Designing a minibinder against Pseudomonas prophage integrase IntA

This site on the Pseudomonas prophage integrase IntA poses a mixed chemical problem. Its strands expose tryptophan and leucine side chains alongside polar backbone groups, with arginines and lysines all around. A binder has to cover the greasy part while compensating the polar groups for the water they lose. All structures and binding effects here are computed rather than measured, so they may be mistaken.

The target sequence is: MPLLEFTARHARTIGKNYTLGDFDGLSLWVTKAGGKLWLFRYYWEGRQQRMSFGAYPDVSLKHARERRDEARELLAENINPCAHRKQARQEAEAEVKWGNFRSALGSTIY

The starting minibinder, 89 residues long, is: SVEEYIKEIEEEIKELKEEKKEFKEVYKKSKKGYSEELYKNVEGTVDALIEEKEEEIEIIKKDGKPPDYNYIDAESFLDTLKEIIKKLQ

In the starting model, the binder's second helix lies across target W29, T31 and L37. The following loop runs beside the target strand from R47 to S52, and the third helix reaches target D58, R85 and R89. Mutations are always in the binder, and each design is compared with the parent sequence, meaning the best one up to that point.

The first design is T80N, in the third helix, where threonine rests against target D58. It is predicted to be advantageous and becomes the parent sequence. The asparagine lies on target G54 and hydrogen bonds to the backbone of A55. Glycine leaves the nearby main chain accessible, which probably suits a short side chain ending in an amide.

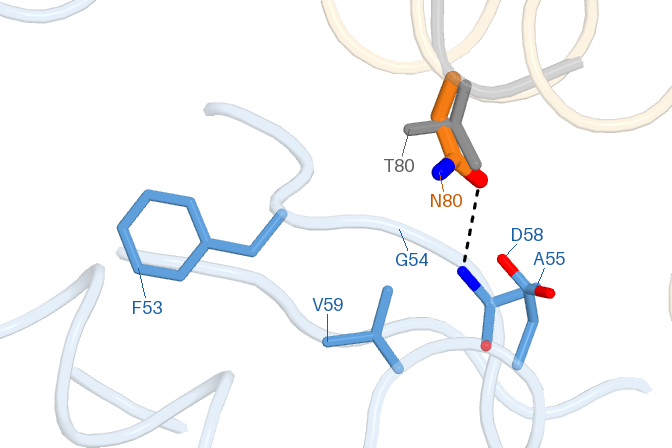
T80N near target G54, A55 and D58, with the old binder laid onto the new pose, the old side chain gray, the new one orange and target residues blue. In every panel, a dashed line is a polar contact in that particular model; only those that persist from model to model count as bonds in the text.

N80M exchanges that amide, with its contacts to target G54 and A55, for a longer nonpolar chain. The calculation strongly disfavors it, so N80 stays. No reliable bound arrangement emerges, which leaves no methionine contacts to interpret. Poor fit against polar backbone is a reasonable guess.

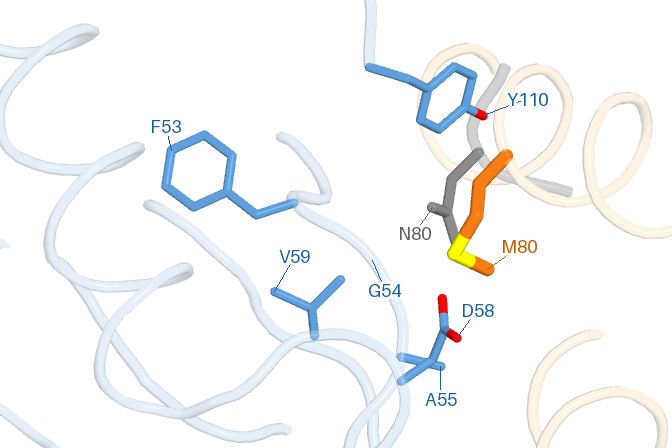
N80M with target F53, G54, A55 and D58.

One helical turn along, I84N replaces an isoleucine that leans on target D58. This is predicted to be damaging. The asparagine hardly reaches D58, and binder N80 loses its bond to the target A55 backbone. Although aspartate is charged, its carbon atoms offer a packing surface that isoleucine seems to cover better.

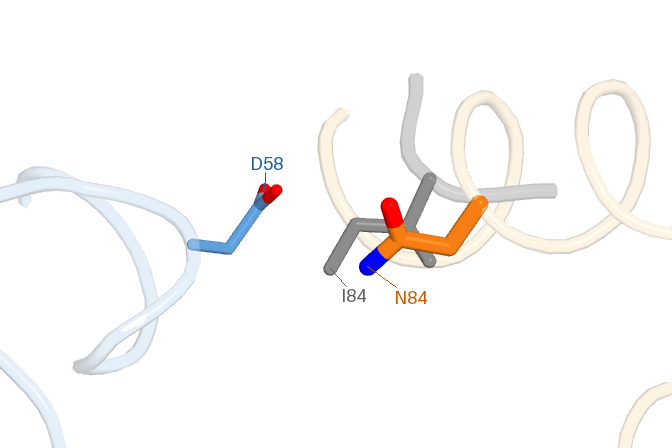
I84N beside target D58.

In the second helix, L49F puts an aromatic ring where leucine contacts target W29. The design is disfavored by the calculation. Phenylalanine only grazes the tryptophan, while binder N80 switches its hydrogen bond from target A55 to S52. Aromatic rings need suitable geometry to pack together, and this helix may not provide it.

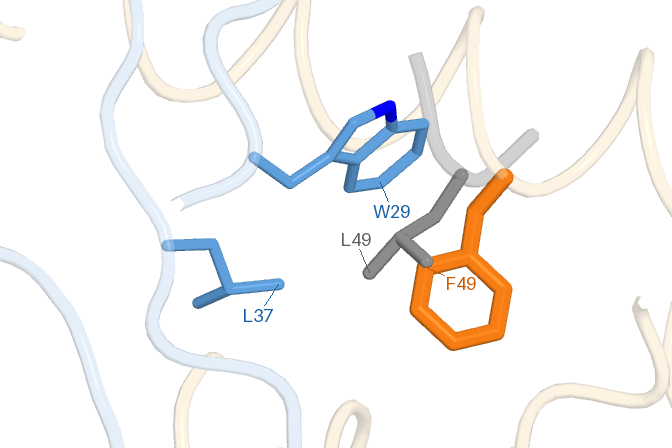
L49F with target W29 and L37.

I72L alters a loop residue nestled against target W29, L39 and R50. It is predicted to be damaging. Leucine touches the same residues, but binder L49 leaves target W29, and the main-chain hydrogen bond between binder D73 and target R50 disappears. Moving the side chain's branch point may nudge the loop out of alignment with the strand.

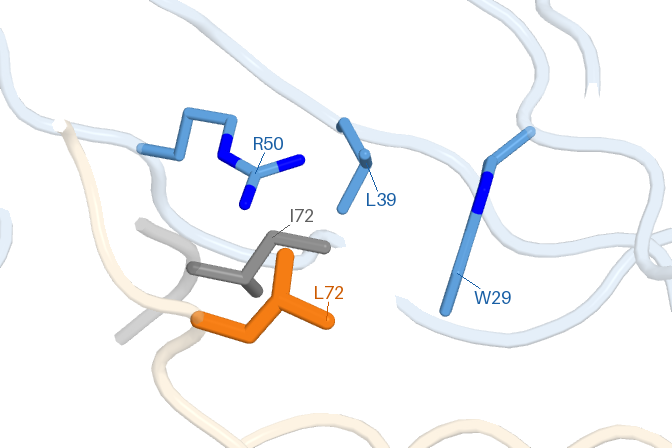
I72L among target W29, L39 and R50.

E51I+D79G changes two acids: E51 in the second helix, paired with target K32, and D79 in the third, paired with target R89. The calculation disfavors the combination. Neither replacement holds a lasting contact with the target. Lost charge pairing is a plausible cause, and glycine may also loosen the helix, but the effects cannot be separated.

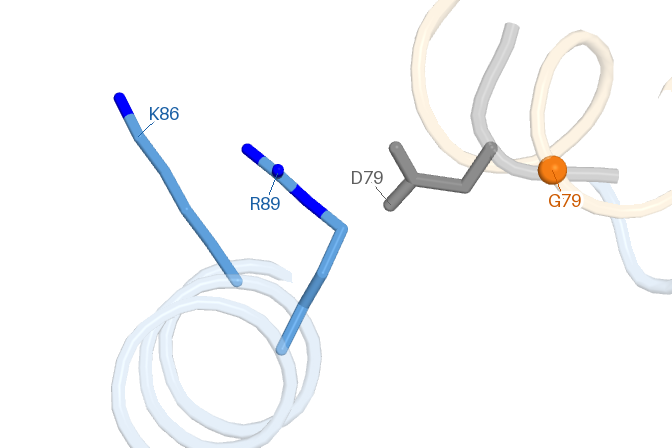
D79G near target K86 and R89.

N41S shortens a second-helix residue that hydrogen bonds to the backbone of target Y56. It is predicted to be highly advantageous and joins T80N in the parent sequence. Serine bonds to the backbones of target K36 and Y56, while binder E37 settles on target P57 and binder K40 on target G34. Some contacts go, including the bond from binder N80 to target A55. Since asparagine also reaches target K36 in the starting model, the benefit may lie in making these bonds with a smaller side chain that lets the helix sit closer.

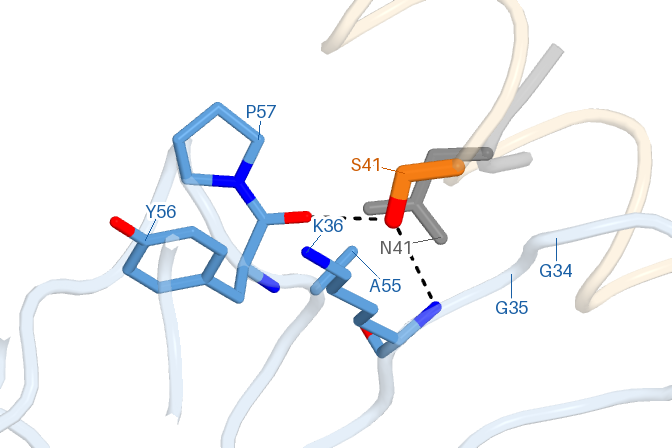
N41S with target G34, K36, Y56 and P57.

E51Q removes the charge from a glutamate that, in this parent, only brushes target K32. The mutation is predicted to be tolerated, with no real gain, and is not kept. Glutamine is just as peripheral, though binder N80 regains its bond to target A55. The charge at position 51 apparently matters little here.

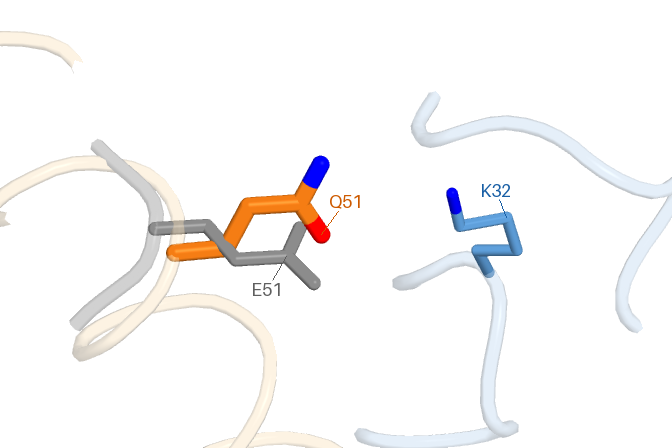
E51Q beside target K32.

D68N makes a similar exchange in the loop, where aspartate has only glancing contact with target R47. The computed result is essentially unchanged, and the parent stands. Asparagine also skims R47, and binder K40 comes off target G34. An acid so loosely engaged probably has little to lose by becoming an amide.

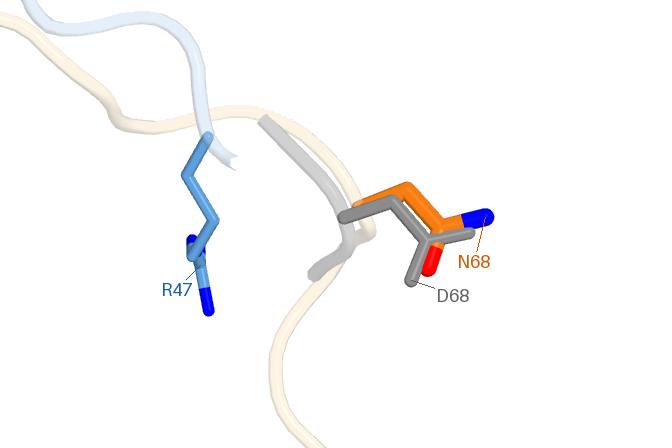
D68N beside target R47.

I72L+D73E changes adjacent loop residues. I72 sits against target W29, L39 and R50, while D73 touches target C82 and pairs its backbone with that of R50. The pair is predicted to be tolerated but is not carried forward. Leucine adds contact with target M51. Glutamate keeps target C82 and gains a salt bridge to R85, but loses the backbone pairing. New polar contacts, including one from binder E37 to target K36, may balance the losses. The parent has changed since I72L was tried alone, so this does not establish a rescue by D73E.

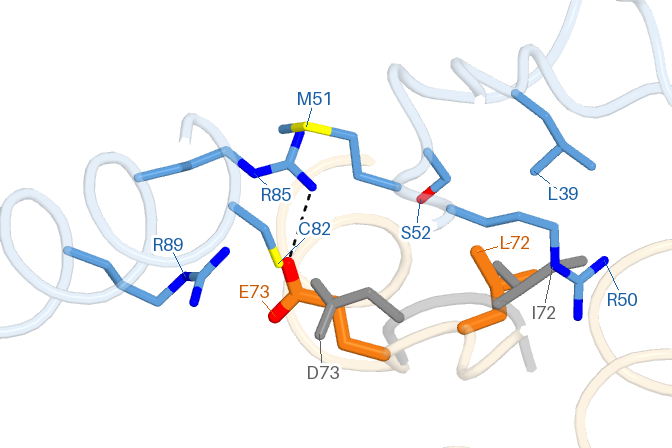
I72L+D73E with target L39, R50, M51, C82 and R85.

In T45P+P67Q, the second-helix threonine starts out on target L37, and the loop proline's backbone hydrogen bonds to target R47. This design is strongly disfavored by the calculation. P45 contacts target G35 and L37, but Q67 scarcely meets target R47. Binder S41 loses its bonds to target K36 and Y56, and binder G44 its bond to target T31. Proline lacks the backbone NH that a helix uses, so distortion around position 45 is plausible, although the loop mutation may contribute.

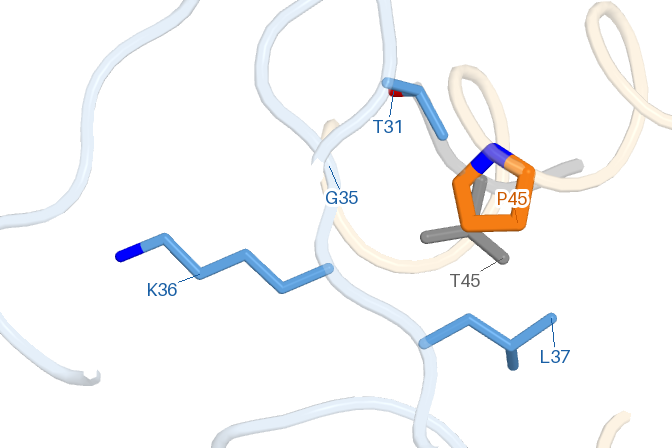
T45P with target T31, G35, K36 and L37.

F77Q replaces a third-helix ring lying on target L37 with a polar side chain. The change is predicted to be damaging. Glutamine still touches L37 and adds a hydrogen bond to target S52, but contacts along the second helix rearrange, with binder G44 losing target T31 and binder L49 losing target W29. The new bond probably fails to repay the loss of a broad nonpolar surface.

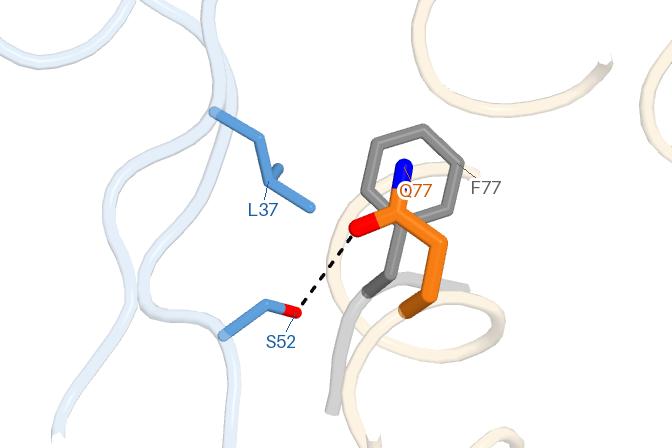
F77Q with target L37 and S52.

T45A+F77L reduces the size of two residues that meet target L37 from different helices. The calculation disfavors it by a wide margin. Both replacements still reach L37, and binder L49 slips off target W29, which hardly explains so large an effect. Thinner packing around the target leucine may be responsible, but neither mutation can be singled out.

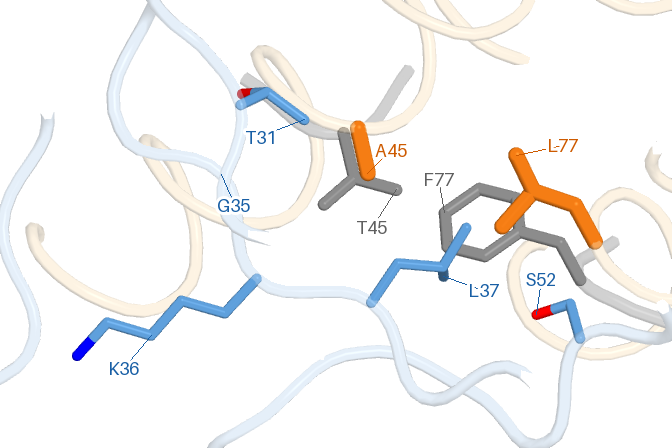
T45A+F77L with target T31, G35, L37 and S52.

L49A+N70P trims the helical leucine on target W29 and replaces a loop asparagine that hydrogen bonds to target Q49 and the Q48 backbone. The calculation favors this design, and both mutations enter the parent sequence. Proline lies along target Q48, Q49 and R50, with a hydrogen bond from its backbone to R50. Alanine has little contact with target W29, and binder I72 gives up target W29 and R50, while binder T45 gains target G35 and K36. Proline may steady the loop, and alanine may let the helix reseat, but the credit belongs to the pair.

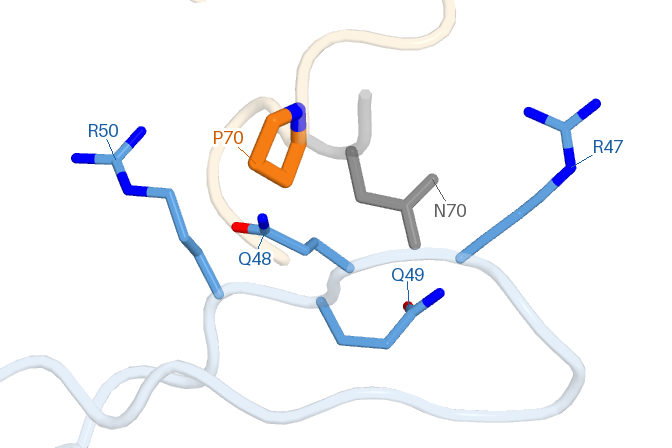
N70P along target R47, Q48, Q49 and R50.

Also in the loop, Y69Q+D73L changes a tyrosine at the fringe of target R50 and the aspartate that contacts target C82 and the R50 backbone. It is predicted to be severely damaging. Q69 merely grazes target Q48, and L73 does the same at target R50. Binder P70 loses its bond to R50, and binder E83 its salt bridge to target R85. Because glutamate at 73 is tolerated in an earlier pair, this basic neighborhood may prefer an acid, though Y69Q could share the blame.

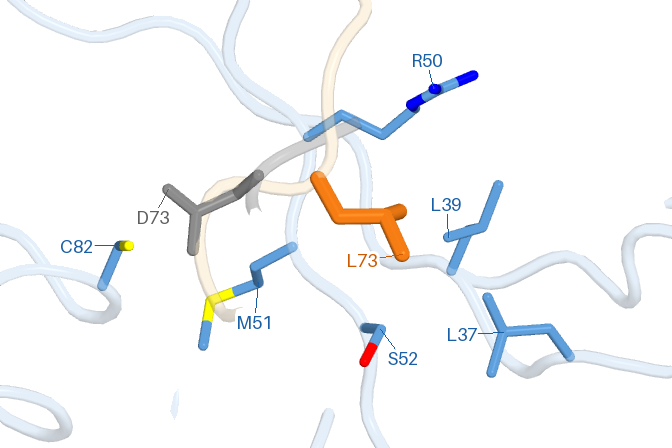
D73L with target R50, M51, S52 and C82.

P67T+I72L starts from a proline now barely in reach of target R47 and an isoleucine resting on target L39. The combination is predicted to be neutral, so the parent is retained. The T67 backbone bonds to target R47 and leucine shifts to target L37, while binder P70 loses its bond to target R50 and binder D79 its pairing with target R85. This looks like an even trade.

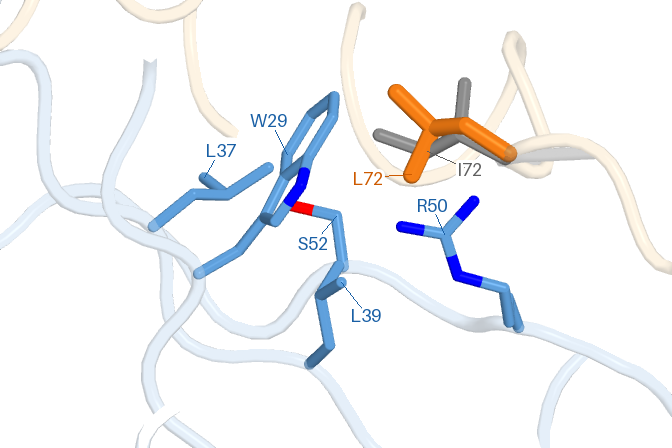
I72L with target W29, L37, L39 and R50.

S41T+A49L adds a methyl group to the serine bonded to the target K36 and Y56 backbones, and restores leucine where alanine skims target W29. It is heavily disfavored by the calculation. Binder L49 and I72 regain target W29, but T41 rests on target G35 without the serine's hydrogen bonds, and binder T45 loses target G35 and K36. Crowding at position 41 would fit the earlier preference for serine over asparagine, although S41T is not tested alone.

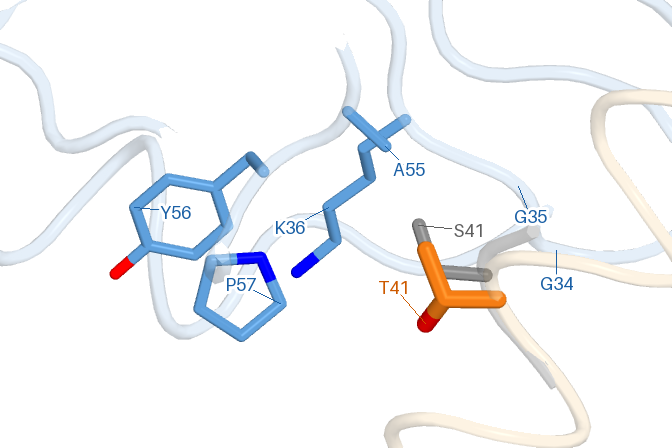
S41T with target G35, K36, Y56 and P57.

The best design overall is N41S+L49A+N70P+T80N, which the calculation strongly favors over the start and models with a confident interface. Its sequence is: SVEEYIKEIEEEIKELKEEKKEFKEVYKKSKKGYSEELYKSVEGTVDAAIEEKEEEIEIIKKDGKPPDYPYIDAESFLDNLKEIIKKLQ

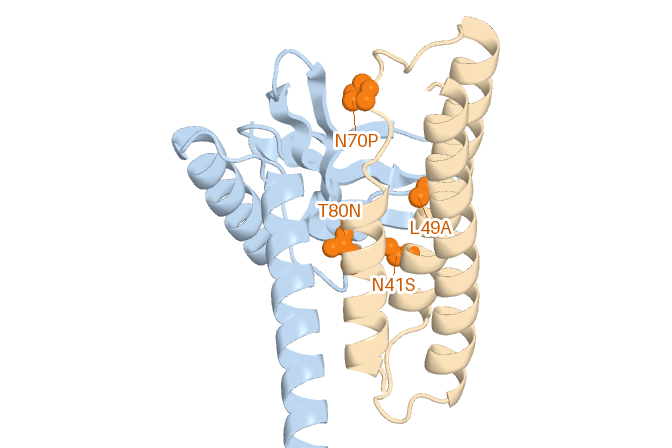
The whole final complex, with the target pale blue, the binder pale orange and the side chains that differ from the start as orange spheres.

For this target, the predictions favor compact polar side chains facing exposed backbone. The clearest cases are serine at binder position 41, against target K36 and Y56, and asparagine at 80, against target G54. They also favor nonpolar bulk at binder F77 and I84, over target L37 and D58 respectively. Binder T45 helps cover target L37, and isoleucine is the safer choice at 72, on target L39. Alanine at 49 and proline at 70 are favored as a pair, with the loop hydrogen bonded to target R50.

Around that center, the model pairs binder E52, E75, D79 and E83 with the target's basic residues, and an acid at 73 appears worth keeping, whereas the charges at 51 and 68 look dispensable. The predictions argue against methionine at 80, phenylalanine at 49 and amides at 77 or 84. With less certainty, because the evidence comes from paired mutations, they also discourage threonine at 41, proline or alanine at 45, leucine at 73 and glycine at 79.